Interviewer: This site mixes long charged side chains with hydrophobic patches and exposed backbone, so a binder has to cover greasy surface without stranding polar groups. The target is a SET domain-containing protein from Candidatus Kaiserbacteria, and the design is a 71-residue minibinder.

Target: MSNGTEKVGPQKEGVGEEVEIKDSAIEGRGVFATRDFHIGETVFVWDTSHEVNENAVKTLPAEDARYLTRHNGKYFLMPEPMRYMNHSCEANTRPENGKDVATREIKAGEEITSDYRPQLLKGERLVCSCGTLSCQGFIIGIAD

Starting binder: RLYQNISKKSFEKARREILADPEATILAETDDAMIYREGGYNYYVARDSDGGYFSMPLNEDMAKVKIRLLQ

This is the structural model for those sequences.
């Protein structure tokens, strides 16, 4: 029958076993390192194969819209596992040219997080519960 | 990545909290979704398929479209 489907819990994306998906103290589920990452190392290369036209974004069902990301003025639906990356106001990665790049050492077992602010538009405010010292309980978009 | 699922609460509980918030203005509402404004910002909240809810910010253009879709 099934021949090695899957005992996968959360999906693995782009990498054998470098990350895993678990419940997050920040929000919902999150991406966690299964090994150490060094500063400057790429965690995810974004899968941008599912671009969504800007006008279509306005009518996208909510279930899909939550997995949008914005890059260079375009929108993309993110697949698993990268769709589970949470925001932190003191994130350990930053978005860089379609990649999530470590901004410091990330230890195995640590949640991997991104800074969403460059991807949120002006006029958008997101509630934030990351719990870091610099967090004001929300972030405001700065993208044009 | 514009949003993440924030579904620690049921949609019904989230809806009751929004409706009880004196700072919130309800812009549109159905059994499964709500658009509200608070502090000068618009939000869309919708029932998640797993029993929780999904929330996303709406800029002014998206708010206009989403309100029309709920009506």

Designer: The structures and binding effects are all predictions, so experiments might show otherwise.

Interviewer: The first step makes two binder replacements, K to Y at position 8 and D to R at position 61. Gain, loss or neutral?

Designer: A large predicted loss. Binder K8, in the first helix, has no stable contact, while D61, in the second, grazes target K58. Arginine there may repel that lysine, but the variant has no reliable pose, and either replacement could be responsible.

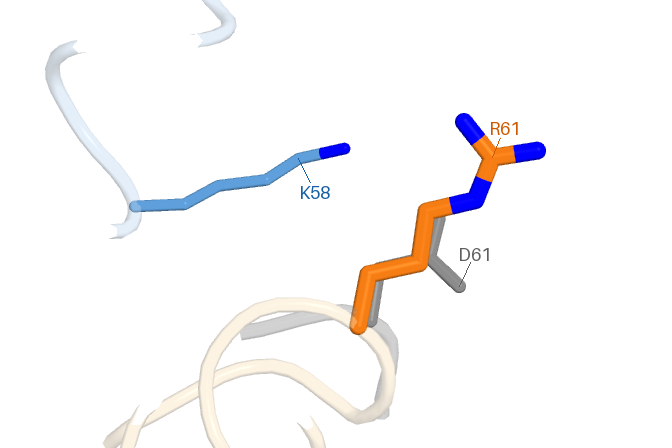
D to R at position 61 near target K58, overlaid on the earlier pose, with the old side chain gray, the new orange and target residues blue. Throughout, dashed lines are the polar contacts of just the one model drawn; some don't hold up in repeat predictions, and the text doesn't count them.

Interviewer: How does binding shift, if at all, with Y to H at position 3, M to Y at 62 and K to G at 66?

Designer: It shifts sharply downward in the prediction. In the running best, Y3 rests on target R66, M62 brushes target V57 and K58, and K66 hydrogen-bonds to the backbone of target L60. The new contacts are uncertain, but glycine has no side chain for that bond and may also loosen the binder's second helix.

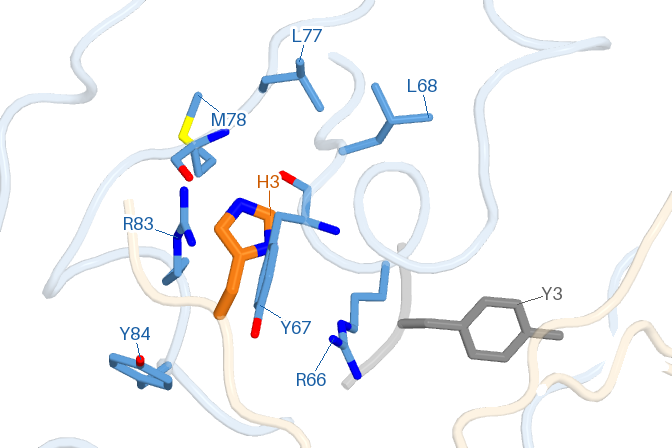
Y to H at position 3, overlaid on the earlier pose near target R66, Y67 and L68.

Interviewer: Is Y to L at position 41, with F to Y at 54, an upgrade over the running best?

Designer: No, it's a steep predicted downgrade. Both are strand positions: binder Y41 lies against target G123, E124 and R125, and binder F54 against target A62 and R66. The variant cannot be placed with confidence. Losing a flat ring at 41 or burying a hydroxyl at 54 might be the cost.

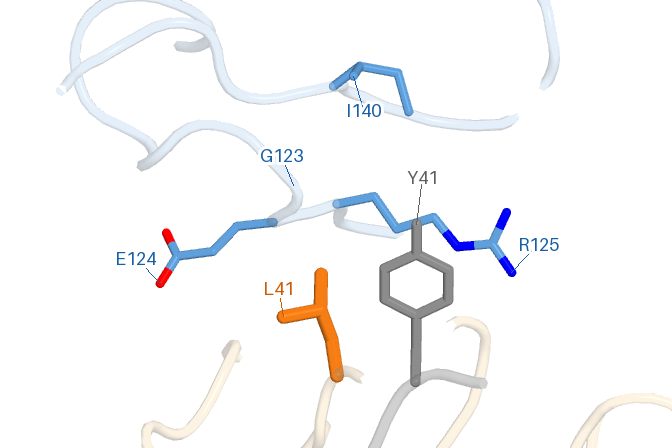
Y to L at position 41, with target G123, E124 and R125.

Interviewer: With I to L at position 6, D to S at 48 and N to W at 59, does the binder hold on any differently?

Designer: Yes, it is expected to lose hold. Binder I6, in a loop, touches target E27, and binder N59 has no lasting partner. On the binder's fourth strand, D48 forms a salt bridge with target R66. Neutral serine cannot keep that pairing, a plausible cause, though no dependable pose confirms it.

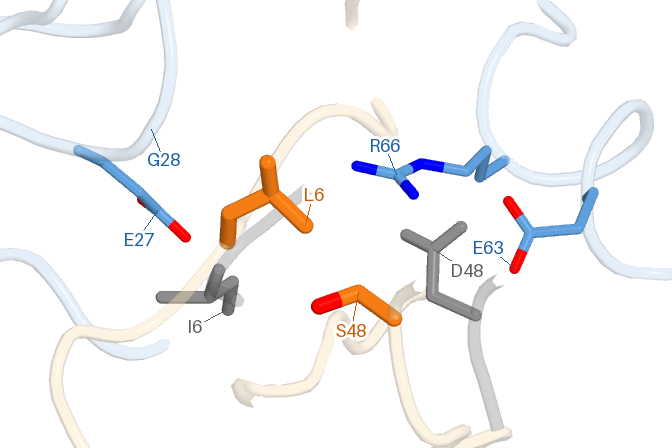
I to L at position 6 and D to S at 48, with target E27 and R66.

Interviewer: How would R to E at position 1 and P to Q at 57 change engagement?

Designer: They greatly weaken modelled engagement. Binder R1 touches target T69 and M85 and pairs with target D100, which glutamate might repel. Binder P57, on the fifth strand, meets target E124 and L126, where polar glutamine may fit poorly. Where the new side chains land is unclear.

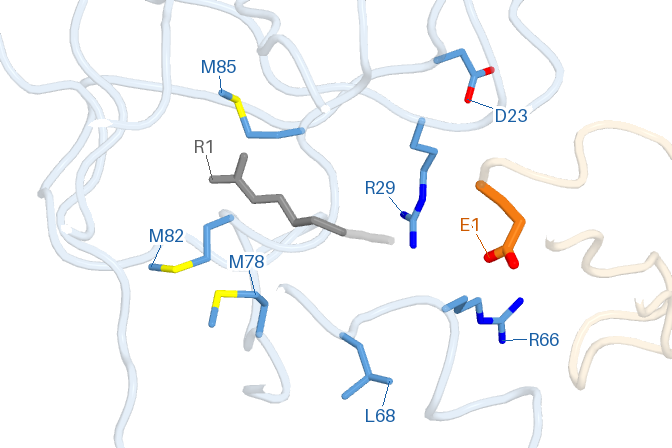
R to E at position 1, overlaid on the earlier pose near target R66, L68 and M85.

Interviewer: How would you label N to D at position 5, F to Y at 54 and V to L at 65?

Designer: A large computed loss. Binder N5 skims target E27 and R66, so a new negative charge could be repelled by one or attracted by the other. Position 54 again gains a hydroxyl near target A62 and R66, and position 65 grows where valine meets target K58. Without a trustworthy pose, I can't separate these effects.

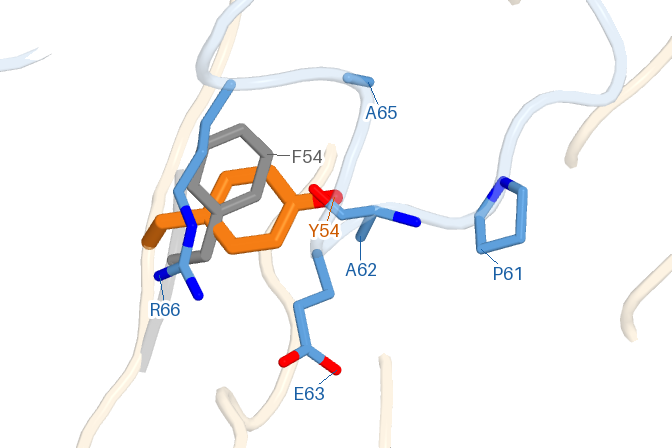
F to Y at position 54, overlaid on the earlier pose near target A62, A65 and R66.

Interviewer: Does binding shift with R to E at position 1 and F to H at 54?

Designer: Predicted binding shifts far downward. The charge facing target D100 is reversed again, and a smaller, more polar ring replaces the phenyl against target A62 and R66. Either could hurt, and the variant finds no convincing placement.

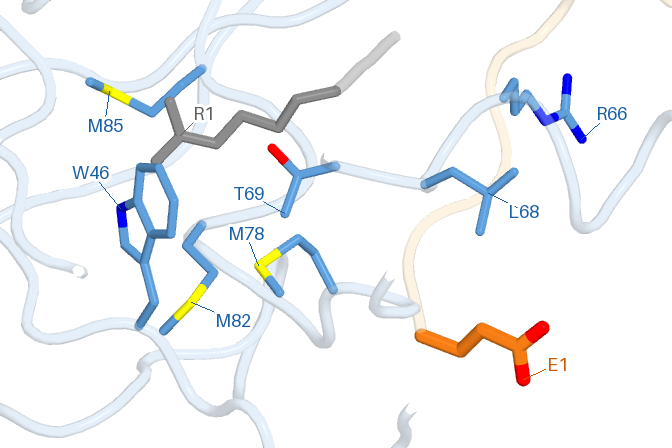
R to E at position 1, overlaid on the earlier pose near target T69, M82 and M85.

Interviewer: Is E to L at position 38, with Y to H at 43 and D to E at 61, an upgrade?

Designer: Yes, a large predicted upgrade, and it becomes the running best. On the binder's third strand, L38 settles against target R125, which E38 only grazed. On the next strand, Y43 already touched and hydrogen-bonded to that arginine; H43 bonds to its backbone and lies against both it and target E124. Binder E61 makes fuller contact with target K58. Arginine's long stem offers nonpolar surface, which may explain why leucine suits it.

The pose also moves. Binder Q4 gains target L126 and I139, and binder R1 trades its salt bridge for a bond to target R83's backbone. Binder Y41 leaves target R125, and binder F54 leaves target A62. No single replacement can claim the credit.

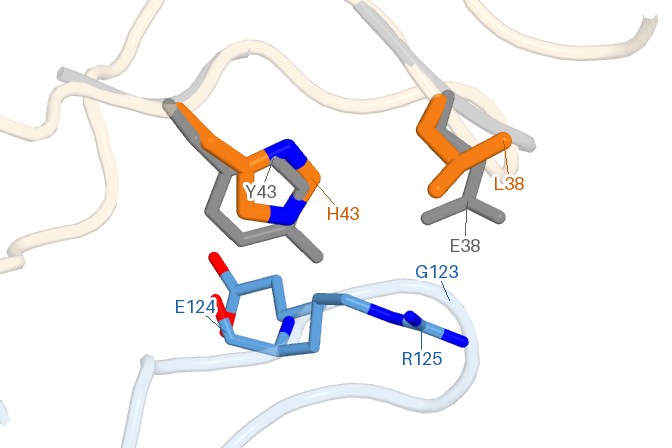
Y to H at position 43 and E to L at 38 near target G123, E124 and R125, with the old binder overlaid on the new pose.

Interviewer: If we swap in L to E at position 38, H to Y at 43 and L to M at 58, does the hold change?

Designer: Yes, it loses much of its predicted hold. Binder E38 hardly reaches target R125, although binder Y43 keeps the backbone bond. The pose shifts, restoring binder R1's salt bridge but drawing binder L2 off target L68 and Y75. Position 58 has no regular contact either way, and binder E61 remains, so I infer that L38 and H43, one or both, matter.

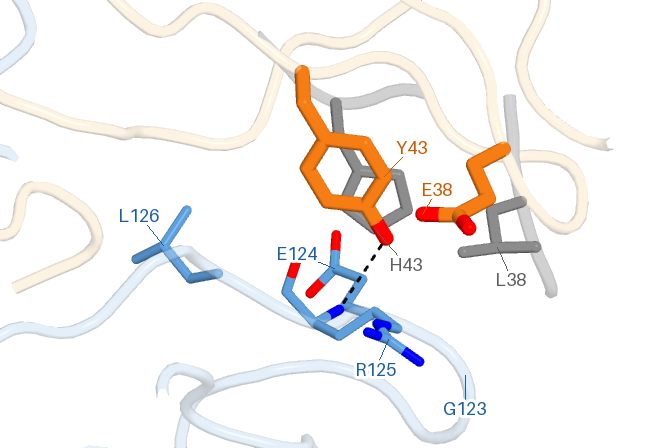
H to Y at position 43 and L to E at 38, with target E124, R125 and L126.

Interviewer: How would P to I at position 57 and V to F at 65 change engagement?

Designer: They strengthen computed engagement, and both join the running best. Binder I57 keeps proline's contacts with target E124 and L126 and adds L120 and R125. Isoleucine favors strands and probably fills this patch better. Binder F65 rests on target T59, where valine met target K58, and may contribute too. A few contacts go, including binder H43's with target E124 and binder D50's salt bridge with target R66.

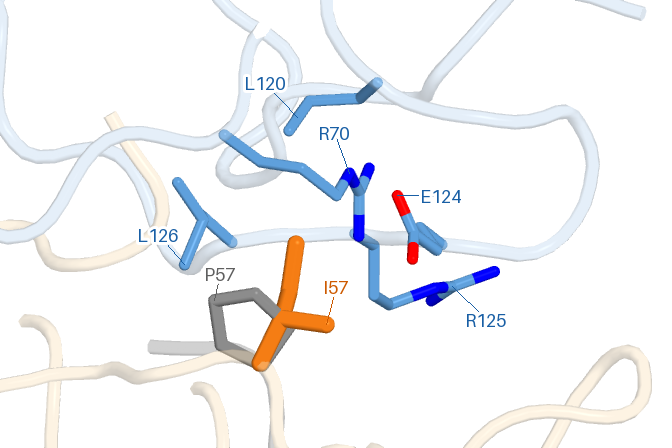
P to I at position 57, with target L120, E124, R125 and L126.

Interviewer: Gain, loss or neutral for Y to F at position 36 and I to V at 57?

Designer: About neutral in the prediction, so the running best stays. Binder F36 gives up tyrosine's faint touch on target R125 and F138. Binder V57 keeps target E124 and L126 but loses L120 and R125, and binder I18 leaves target F138. A branched, strand-friendly residue at 57 may matter more than the extra reach.

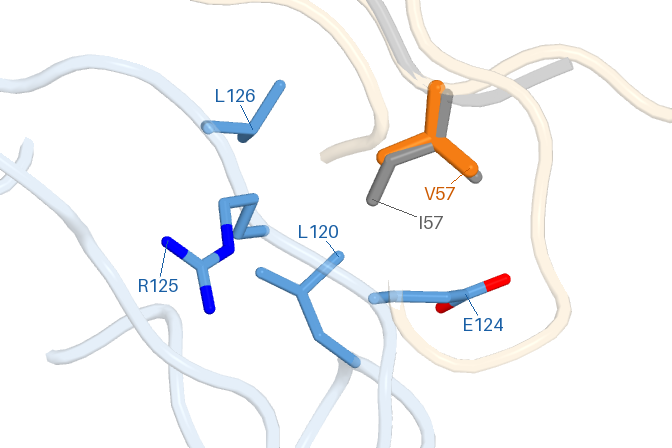
I to V at position 57, with target L120, E124, R125 and L126.

Interviewer: How does binding respond to L to D at position 2, I to Q at 18 and Y to D at 41?

Designer: It is predicted to shift steeply downward. Binder L2 pairs backbone to backbone with target L68 and nestles among target L68, R70 and Y75. Binder I18 covers target F138, and binder Y41 covers target L121, G123 and E124. No reliable pose emerges, but polar replacements probably sacrifice that packing, and aspartate is costly to bury.

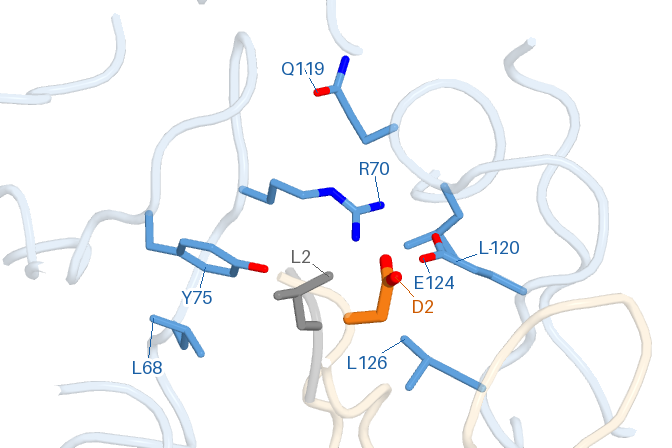
L to D at position 2, overlaid on the earlier pose near target L68, R70 and Y75.

Interviewer: Is Y to R at position 41, with H to Y at 43 and S to M at 55, an upgrade?

Designer: No, a major modelled downgrade. Binder R41 keeps tyrosine's partners and adds a bond to target K122's backbone, while binder Y43 bonds to the backbones of target G123 and R125. Binder M55 still touches target L126 and V127 but loses serine's bond to the V127 backbone. Despite gains elsewhere, binder S7 and S10 release target S129, and binder A14 leaves target V127. Methionine's bulk may push that region away, and new hydrogen bonds apparently don't compensate.

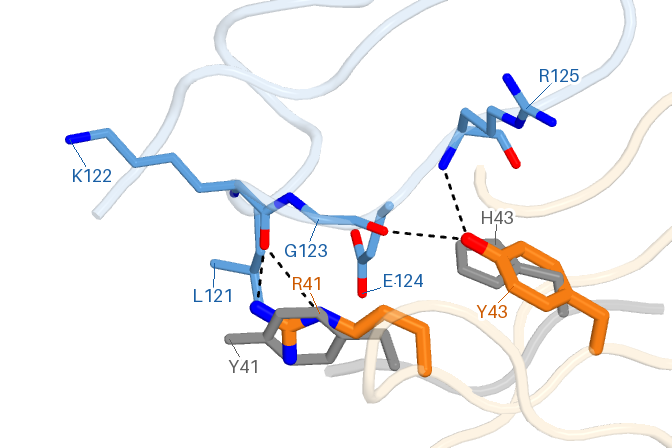
Y to R at position 41 and H to Y at 43, with target K122, G123 and R125.

Interviewer: With Y to F at positions 3 and 41, and I to Y at 57, does it hold on differently?

Designer: Yes, its expected hold falls sharply. Binder Y3, against target A65 and R66, loses its hydroxyl, as does binder Y41. Tyrosine at 57 may be too bulky beside target L120 and L126, but the pose is too uncertain to tell.

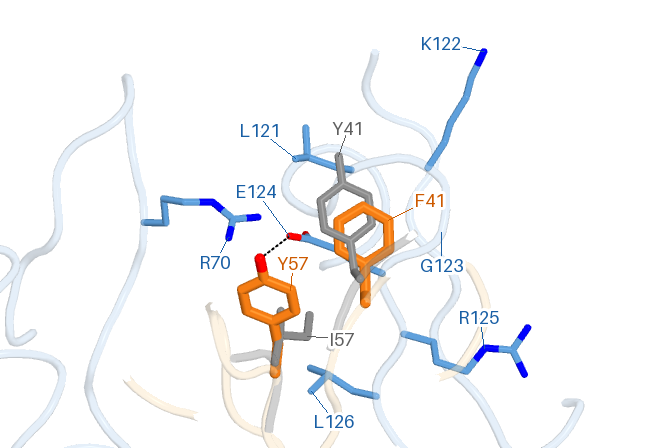
Y to F at position 41 and I to Y at 57, with target L121, E124 and L126.

Interviewer: What do R to E at position 1, L to P at 2 and N to S at 59 do to engagement?

Designer: They weaken predicted engagement severely. In the running best, R1 leans on target Y116 and N59 hydrogen-bonds to target Y75, which serine may not reach. Proline lacks an amide hydrogen and could disrupt position 2's backbone pairing with target L68. These are inferences, since the variant has no settled placement.

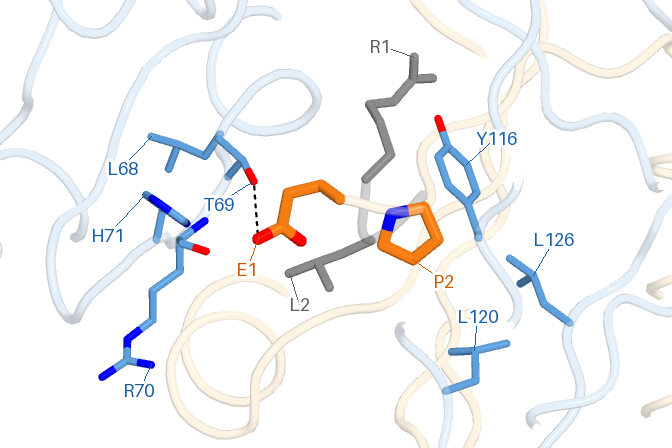
R to E at position 1 and L to P at 2, with target L68, R70 and Y116.

Interviewer: How would you label S to A at position 7, D to E at 50 and E to K at 61?

Designer: A large predicted loss. Binder S7 bonds to target S129 through backbone, which alanine could in principle preserve. Binder D50 and E61 only skim target R66 and K58, respectively. Lysine might repel K58, but with no credible pose, these contacts leave the size of the loss unexplained.

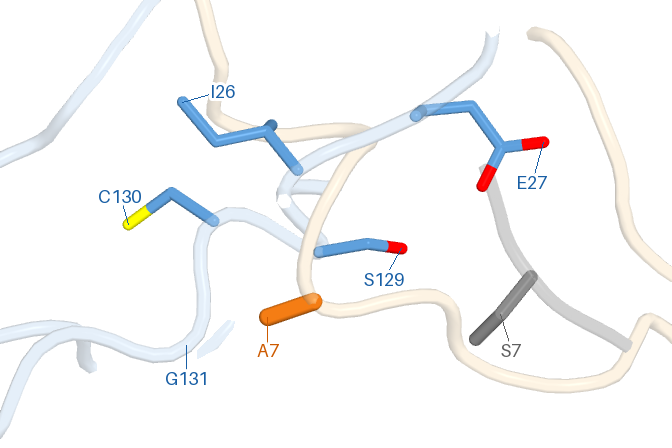
S to A at position 7, overlaid on the earlier pose near target E27 and S129.

Interviewer: Which design is best overall?

Designer: The one from the tenth step, predicted to bind far better than the start. It carries E to L at position 38, Y to H at 43, P to I at 57, D to E at 61 and V to F at 65.

Final binder: RLYQNISKKSFEKARREILADPEATILAETDDAMIYRLGGYNHYVARDSDGGYFSMILNEEMAKFKIRLLQ

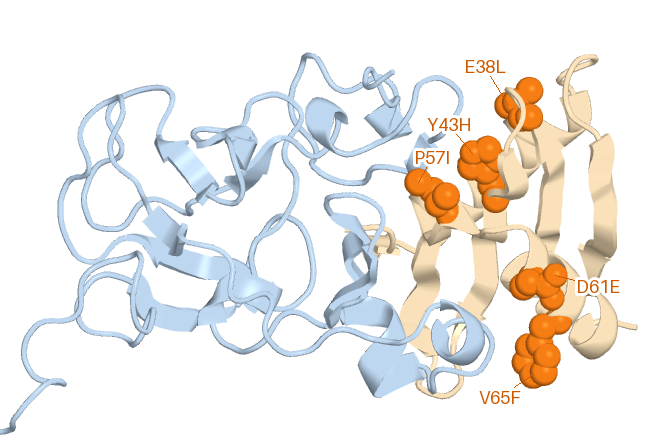
The final complex, with the target pale blue, the binder pale orange and side chains that differ from the start as orange spheres.

Interviewer: What does this target want from a binder?

Designer: The predictions favor close packing and backbone hydrogen bonds along target L120 to S129. On the binder, that means leucine at 38, tyrosine at 41, histidine at 43, a small hydrogen-bonding serine at 55, and isoleucine or valine at 57. Elsewhere they favor leucine at 2 against target L68, tyrosine at 3 and aspartate at 48 against target R66, and phenylalanine at 65 on target T59.

They disfavor variants with glutamate at binder position 1, aspartate or proline at 2, a more polar ring at 54, bulk at 55, glutamine or tyrosine at 57, or a positive charge at 61. Every replacement comes with others, so each of these preferences remains an inference.